Mutating an antibody against a Pseudomonadota toxin

The antibody Fv studied here covered a surface of a Pseudomonadota toxin made up of helices bearing aromatic and charged side chains, a strand with accessible backbone, and a largely polar loop.

Target sequence: MPRFEFTAKAVEDLREIGRYTKQAWGIAQARRYREELELALRKLSLSPRVGLERDEIAPEVRSFTVASHIAFYLPRKDGITVLRLLHPNMDVERAFDLRTEKSQERA

Starting antibody: VH: QVQLVQSGAEVKKPGASVKVSCKASGYTFTSYVIHWVRQAPGQGLEWVGWINPKNGRTFYAQKFRGRVTMTRDTSISTAYMELSRLRSDDTAVYYCAREDLYFPPNILDYWGRGTLVTVSS VL: QAVLTQPPSVSGAPGQRVTISCTGSSSVNLALLLVHWYQQLPGTAPKLLIYGNDERPSGVPDRFSGSKSGTSASLAITGLQAEDEADYYCQSLDNLNSPYVFGGGTQLTVL

In silico complex, binder last:
Amino acid sequence: MPRFEFTAKAVEDLREIGRYTKQAWGIAQARRYREELELALRKLSLSPRVGLERDEIAPEVRSFTVASHIAFYLPRKDGITVLRLLHPNMDVERAFDLRTEKSQERA
Amino acid sequence: QVQLVQSGAEVKKPGASVKVSCKASGYTFTSYVIHWVRQAPGQGLEWVGWINPKNGRTFYAQKFRGRVTMTRDTSISTAYMELSRLRSDDTAVYYCAREDLYFPPNILDYWGRGTLVTVSS
Amino acid sequence: QAVLTQPPSVSGAPGQRVTISCTGSSSVNLALLLVHWYQQLPGTAPKLLIYGNDERPSGVPDRFSGSKSGTSASLAITGLQAEDEADYYCQSLDNLNSPYVFGGGTQLTVL
Repeated sequence: MPRFEFTAKAVEDLREIGRYTKQAWGIAQARRYREELELALRKLSLSPRVGLERDEIAPEVRSFTVASHIAFYLPRKDGITVLRLLHPNMDVERAFDLRTEKSQERA
Repeated sequence: QVQLVQSGAEVKKPGASVKVSCKASGYTFTSYVIHWVRQAPGQGLEWVGWINPKNGRTFYAQKFRGRVTMTRDTSISTAYMELSRLRSDDTAVYYCAREDLYFPPNILDYWGRGTLVTVSS
Repeated sequence: QAVLTQPPSVSGAPGQRVTISCTGSSSVNLALLLVHWYQQLPGTAPKLLIYGNDERPSGVPDRFSGSKSGTSASLAITGLQAEDEADYYCQSLDNLNSPYVFGGGTQLTVL
């Protein structure tokens, strides 16, 4: 069975997503989105190499948009390890503490 | 009462540039992303890009990269889209629209009325 | 290139049900993404109609409904009315580069 797991920073991202959605739209919508996000991550773990290679972040890191967030992850033998869950307009370079060479890879 | 008020229609010649404005009111301008979406006559919607007004970061559709520049002036709650080296197939209505950063993300919940840009020789 | 495919037109009589499909591509895999729908009445800006696959914003009648199965999404309109005559667009994200992607649009005619 393909699996996915979260790093500590990805757990923090998930908590922040839950906090924002609960505060703005209520607990029912926050739960609904979390279920959609987790379902999409489970499906991504079935084909972990479909994501865009992000070697500028770290070796073997990939990114792929699921639900409404970009998942940054590592492919594993039987699934994925989710490193971060970022909103599409977030600063990837700041989120990963990268050097300031500008890129519009998302464009 | 959220409003996005766009600048008036423009007529341009091929090779020129156009700058369209979108003035926001009724909400905190720096808390929402502004998208630009265009629609050629009788055609569908085409996404151009977005600007985050808080930090000025932009993201452009590949088709427009190199020709489009999005900016903003937070002191007057206004976003701008400039398109250069205009061609006749850039004739379209250009909409600005606001993205809700809360759940669900990536929806365009309020739209301007559009700005017609006509490119003709 | 990211594409969402919709039929160019659909039609129905008043009171009937119509559906509008939205099919993704390899780079817009709807099994993994949320789908939103917009209504554009003649001469107006688009308006959000359905978000998150099947949620209705306040003020949208319950005769409009959305669904998603696999890589395809559908907008259903029941009890069709003359004022439903409009263009309808689905919208999602590109899985790889995260640009916003609109379907080609569907013109609904009420006969």

Structures were modelled, and each mutation's effect on binding was computed rather than measured. Antibody residues are marked HC (heavy chain) or LC (light chain) and numbered sequentially along each chain; unmarked residues belong to the toxin. Each design was made from and compared with the best so far, called the reference.

The first design put aspartate in place of HC Asn106, which hydrogen-bonded to Ser68, and serine in place of LC Ala31, whose backbone bonded to Lys43. It ranked far worse. No reliable complex emerged, so the cost of burying a new charge is only a possible explanation.

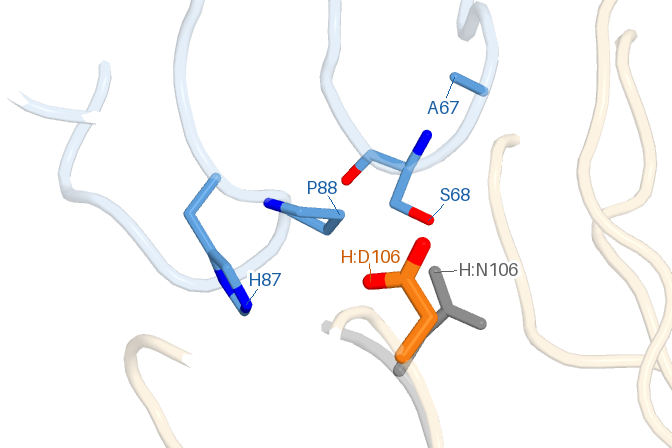
Aspartate at HC 106 is shown near toxin Ser68 and His87, with the old side chain gray, the new one orange and toxin residues blue. Here and below, any dashes link polar atoms that lie close in one sampled model; a bond that most other predictions lack is treated as absent in the text.

Next came serine in place of HC Tyr102, which lay against Tyr20, and aspartate in place of HC Phe103, which rested on Thr21 and Trp25. The pair was predicted to weaken binding greatly. The antibody could not be placed with confidence, perhaps because small polar groups covered this aromatic patch poorly.

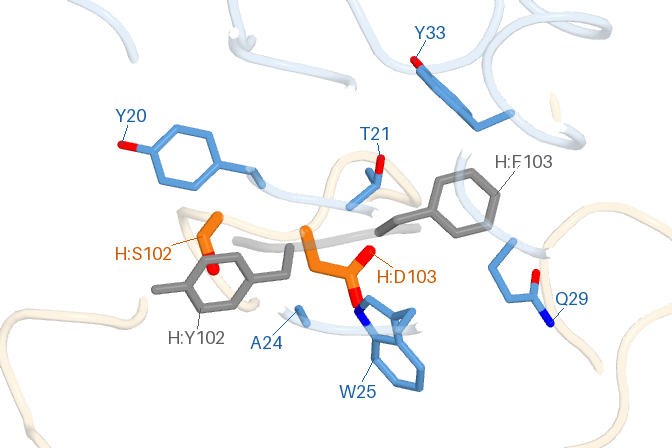
Serine at HC 102 and aspartate at HC 103 appear with toxin Tyr20, Thr21 and Trp25.

Leucine in place of HC Pro104, which grazed Trp25, accompanied glycine in place of LC Leu32, which nestled against Ala40, Lys43 and Phe64. Predicted binding diminished sharply. No dependable structure resulted, although both mutations could have loosened their loops, and glycine offers no side chain for packing.

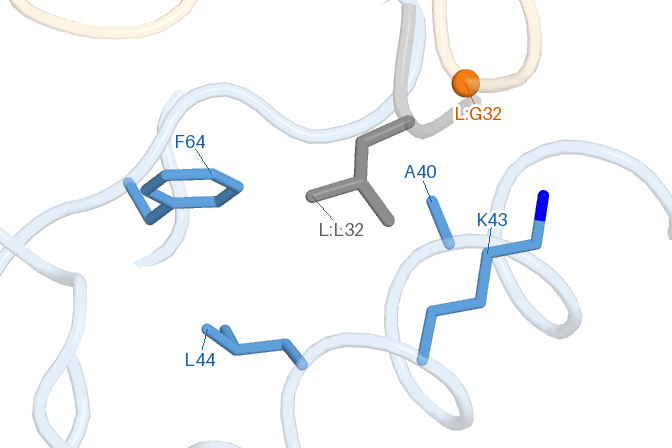
Glycine at LC 32 appears with toxin Ala40, Lys43 and Phe64.

Methionine was tried in place of LC Asn95, which touched Phe64 and hydrogen-bonded to Thr65 through both backbone and side chain. This alone was predicted to be very damaging. The new contacts were uncertain, but methionine lacks the amide that had engaged the strand's backbone.

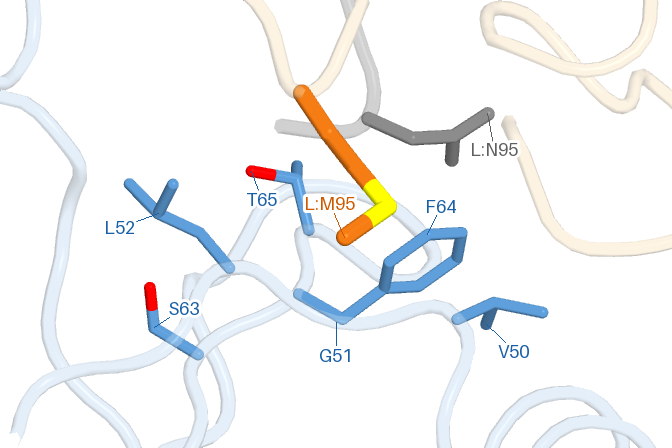
Methionine at LC 95 is overlaid near toxin Phe64 and Thr65.

Another design used asparagine in place of HC Arg57, the salt-bridge partner of Asp91, and aspartate in place of HC Phe103, beside Thr21 and Trp25. It ranked much worse, with no trustworthy pose. Losing either the charge pair or the aromatic packing could have been responsible.

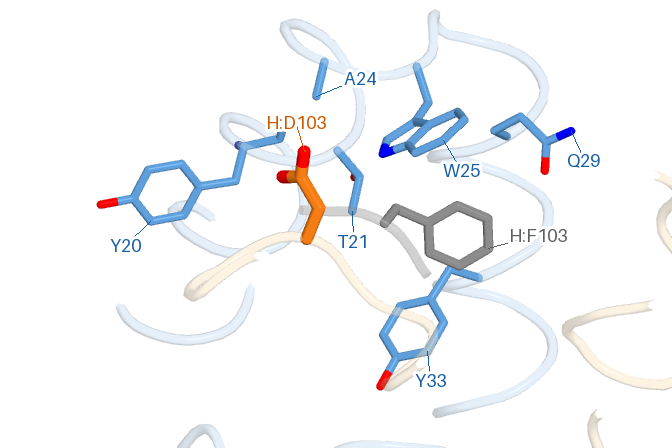
Aspartate at HC 103 is overlaid near toxin Thr21 and Trp25.

Arginine in place of HC Glu99, which hydrogen-bonded to His87, was paired with phenylalanine in place of HC Tyr102, against Tyr20. Binding was predicted to weaken severely. The arrangement was unresolved, though a bulky charge reversal seems a likelier cause than a missing hydroxyl.

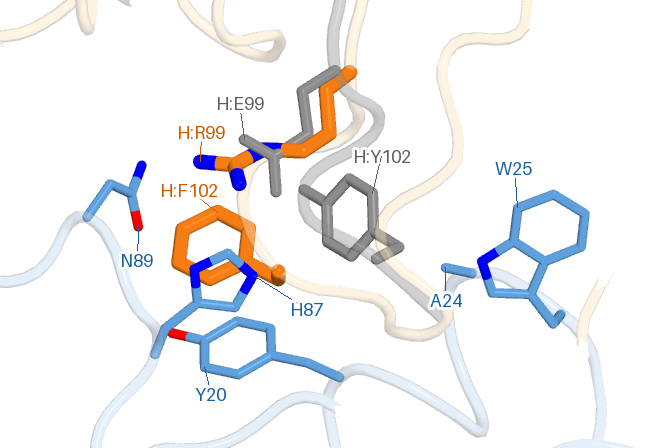
Arginine at HC 99 and phenylalanine at HC 102 appear with toxin Tyr20 and His87.

Histidine then went in place of HC Phe103, on Thr21 and Trp25, and phenylalanine in place of LC Leu32, on Ala40, Lys43 and Phe64. This design ranked better and became the reference. LC Phe32 kept those contacts and a backbone bond to Ala67 while also reaching Leu44, whereas HC His103 only brushed Thr21. Fuller hydrophobic packing by the light chain plausibly helped, though neither mutation was tested alone.

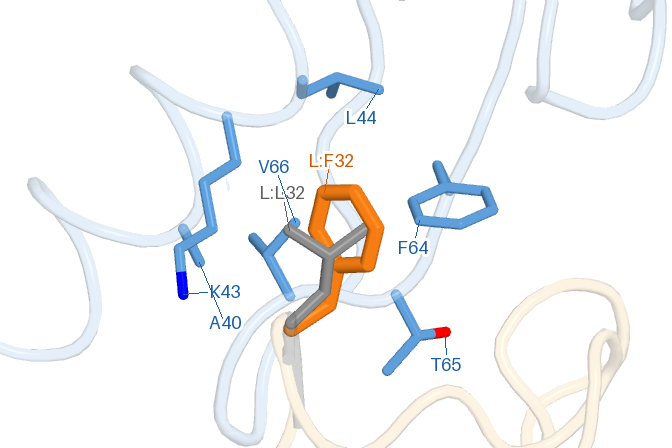
Phenylalanine at LC 32 appears with toxin Ala40, Lys43, Leu44 and Phe64.

Serine in place of HC Glu99, the partner of His87, came with tyrosine in place of HC Ile107, which skimmed Trp25. Together they were predicted to diminish binding. Serine made no lasting contact, and tyrosine still scarcely reached Trp25. Hydrogen bonds gained elsewhere, to Tyr20 and Gln29, apparently did not compensate.

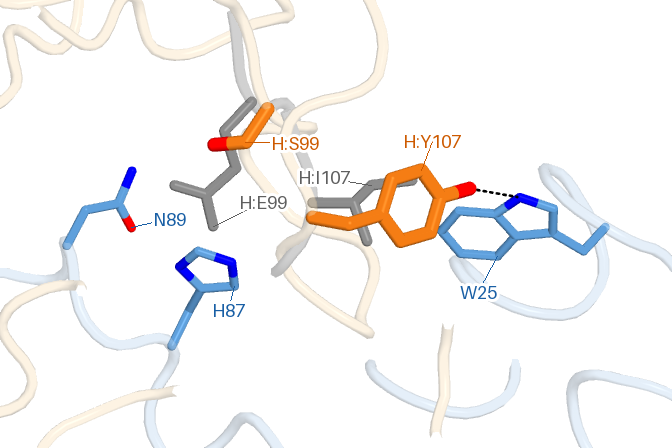
Serine at HC 99 and tyrosine at HC 107 appear with toxin Trp25 and His87.

Glutamine was introduced in place of both HC Glu99, bonded to His87, and LC Glu55, salt-bridged to Arg32. The combination was predicted to be advantageous and was carried forward. HC Gln99 lightly touched His87 and Asn89, LC Gln55 still leaned on Arg32, and HC Asn106 now met His87 and bonded to the backbone of Ser68. These contacts do not clearly explain the gain; neutral amides may have been cheaper to strip of water than carboxylates.

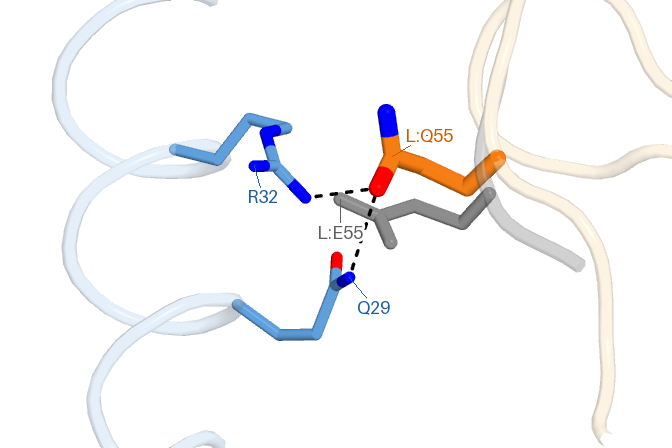
Glutamine at LC 55 appears with toxin Gln29 and Arg32.

Isoleucine followed in place of HC Asn52, which had no persistent contact with the toxin. The mutation was predicted to boost binding and joined the reference. Isoleucine settled against Asn89, which also gained contacts with HC Gln99 and HC Tyr102, although HC Val33 lost its contact and HC Leu101 lost backbone bonds. A snugger enclosure of Asn89 probably accounted for the benefit.

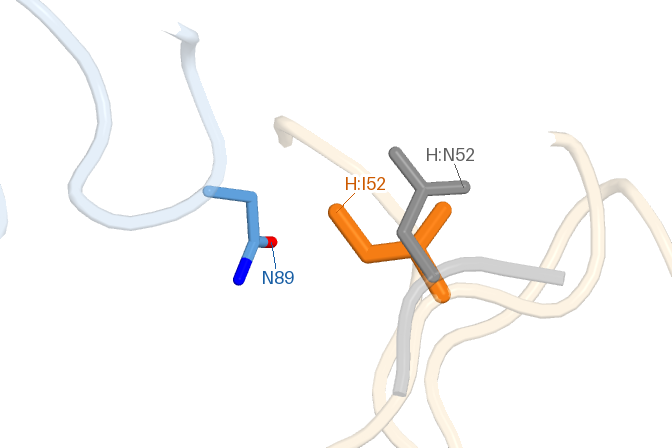
Isoleucine at HC 52 appears with toxin Asn89.

Proline in place of HC Tyr102, by now against Asn89 and Met90, was combined with tyrosine in place of LC Phe32, on the patch around Leu44. The design ranked about the same, so the reference stayed. Proline touched Tyr20 and bonded through its backbone to His87, while tyrosine kept its predecessor's contacts except Ala40. At Arg32, a hydrogen bond from LC Gln55 replaced a salt bridge from LC Asp54. Gains and losses may have cancelled.

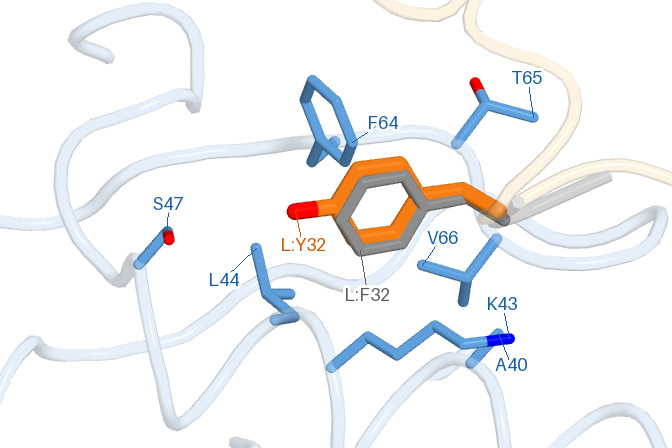
Tyrosine at LC 32 appears with toxin Lys43, Leu44 and Phe64.

The next design had tyrosine in place of HC Asn106, bonded to Ser68 and His87, and glutamate in place of LC Asn95, bonded to Thr65. It ranked far worse. Tyrosine reached His69 and Pro88, but neighbouring HC residues lost packing against Asn89 and Met90, and glutamate gave up the bonds to the backbone of Thr65. Those losses probably outweighed the added contacts.

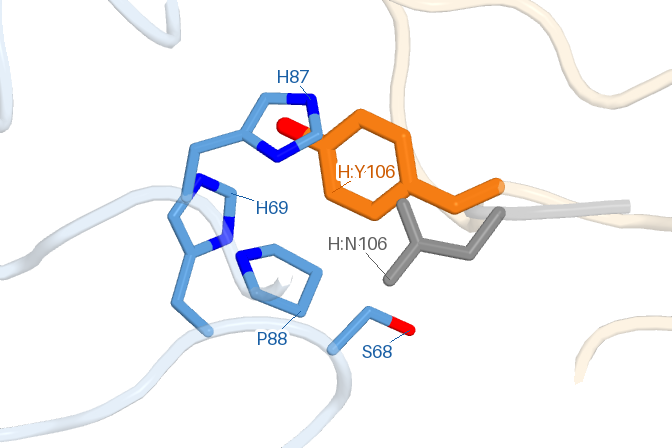
Tyrosine at HC 106 appears with toxin Ser68, His69, His87 and Pro88.

Serine in place of HC Tyr102, on Asn89 and Met90, was then tested with aspartate in place of HC His103, now on Tyr20 and Ala24. Predicted binding weakened. Serine touched Tyr20 and the aspartate's backbone bonded to His87, seemingly a poor exchange for the packing of the rings.

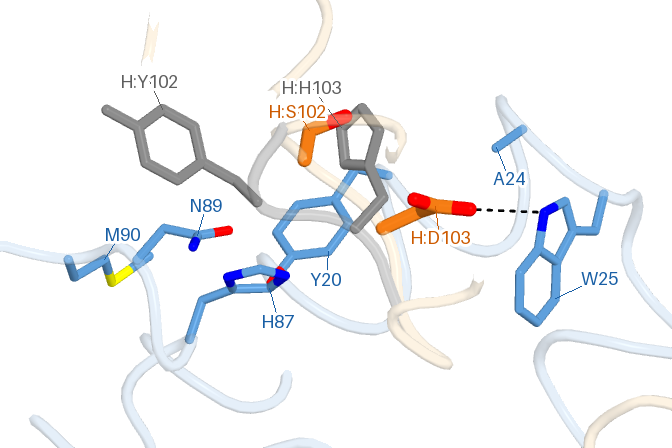
Serine at HC 102 and aspartate at HC 103 appear with toxin Tyr20, His87 and Asn89.

Asparagine went in place of both HC Arg57, which contacted Asn89 and Asp91, and LC Leu34, which lay against Tyr33, Glu36 and Ala67. The result ranked worse. HC Asn57 made no steady contact, and LC Asn34 kept Ala67 and bonded to Ser68 but lost the helix. Shorter reach and reduced nonpolar packing may both have mattered.

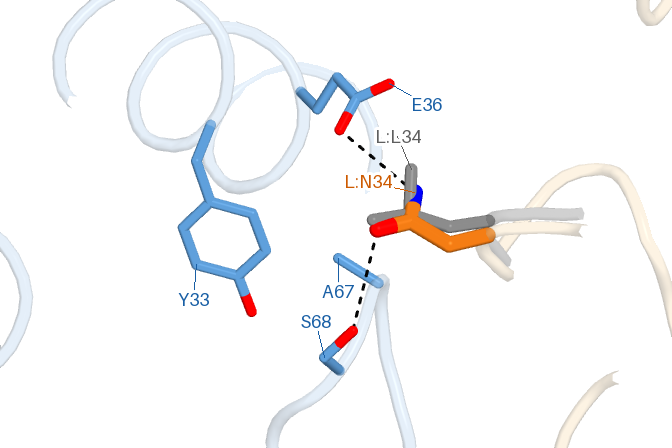
Asparagine at LC 34 appears with toxin Tyr33, Glu36, Ala67 and Ser68.

Valine was tested in place of LC Asn95, the partner of Phe64 and Thr65. It was predicted to be highly damaging. Valine retained the Phe64 contact and the bonds made by its own backbone, but the side-chain bond to the backbone of Thr65 vanished, as did HC Leu101's contact with Asn89. As with methionine, the missing amide was the likely cause.

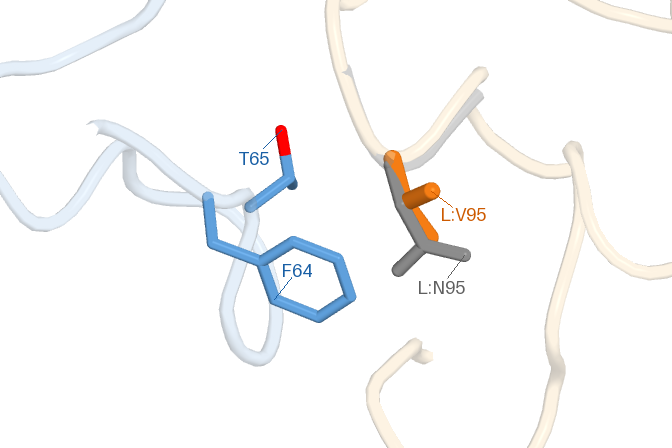
Valine at LC 95 appears with toxin Phe64 and Thr65.

Aspartate in place of HC His103, on Tyr20 and Ala24, was joined by leucine in place of LC Phe32, on the Leu44 patch. The pair was predicted to diminish binding greatly. Aspartate traded packing for a hydrogen bond to Trp25, and leucine fell short of Leu44, suggesting poorer coverage of both nonpolar patches.

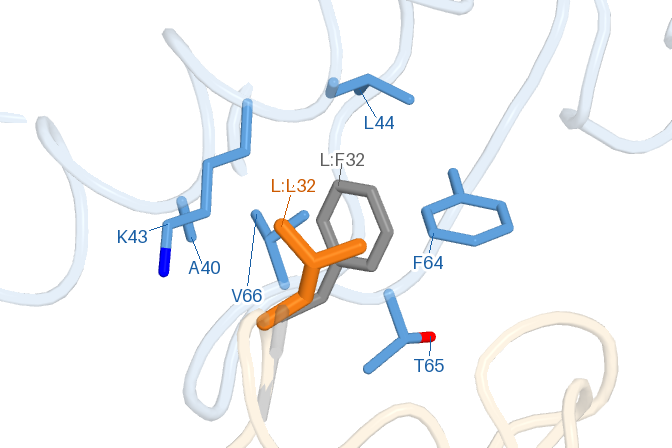
Leucine at LC 32 appears with toxin Ala40, Leu44 and Phe64.

The best design overall carried HC Ile52, HC Gln99, HC His103, LC Phe32 and LC Gln55. It ranked far better than the starting antibody, and its interface was modelled with confidence.

Final antibody: VH: QVQLVQSGAEVKKPGASVKVSCKASGYTFTSYVIHWVRQAPGQGLEWVGWIIPKNGRTFYAQKFRGRVTMTRDTSISTAYMELSRLRSDDTAVYYCARQDLYHPPNILDYWGRGTLVTVSS VL: QAVLTQPPSVSGAPGQRVTISCTGSSSVNLAFLLVHWYQQLPGTAPKLLIYGNDQRPSGVPDRFSGSKSGTSASLAITGLQAEDEADYYCQSLDNLNSPYVFGGGTQLTVL

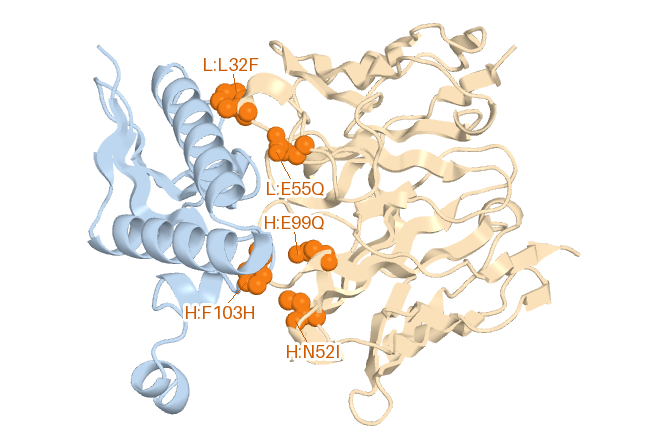
The final complex shows the toxin in pale blue, the antibody in pale orange and the mutated side chains as orange spheres.

Along the toxin's strand, the predictions favor asparagine at LC 95, whose amide bonded to the backbone of Thr65. Beside the helices they favor an aromatic ring at LC 32 that reaches Leu44, leucine at LC 34 and a ring such as histidine at HC 103. Around the loop from His87 to Asp91, they favor nonpolar isoleucine at HC 52, neutral glutamine at HC 99, long arginine at HC 57 and compact asparagine at HC 106. Only LC 95 and HC 52 were varied alone, so the other preferences are less certain. The predictions argue against replacing LC Asn95, shrinking the hydrophobic light-chain contacts, or putting aspartate at HC 103, which ranked worse in every combination tried.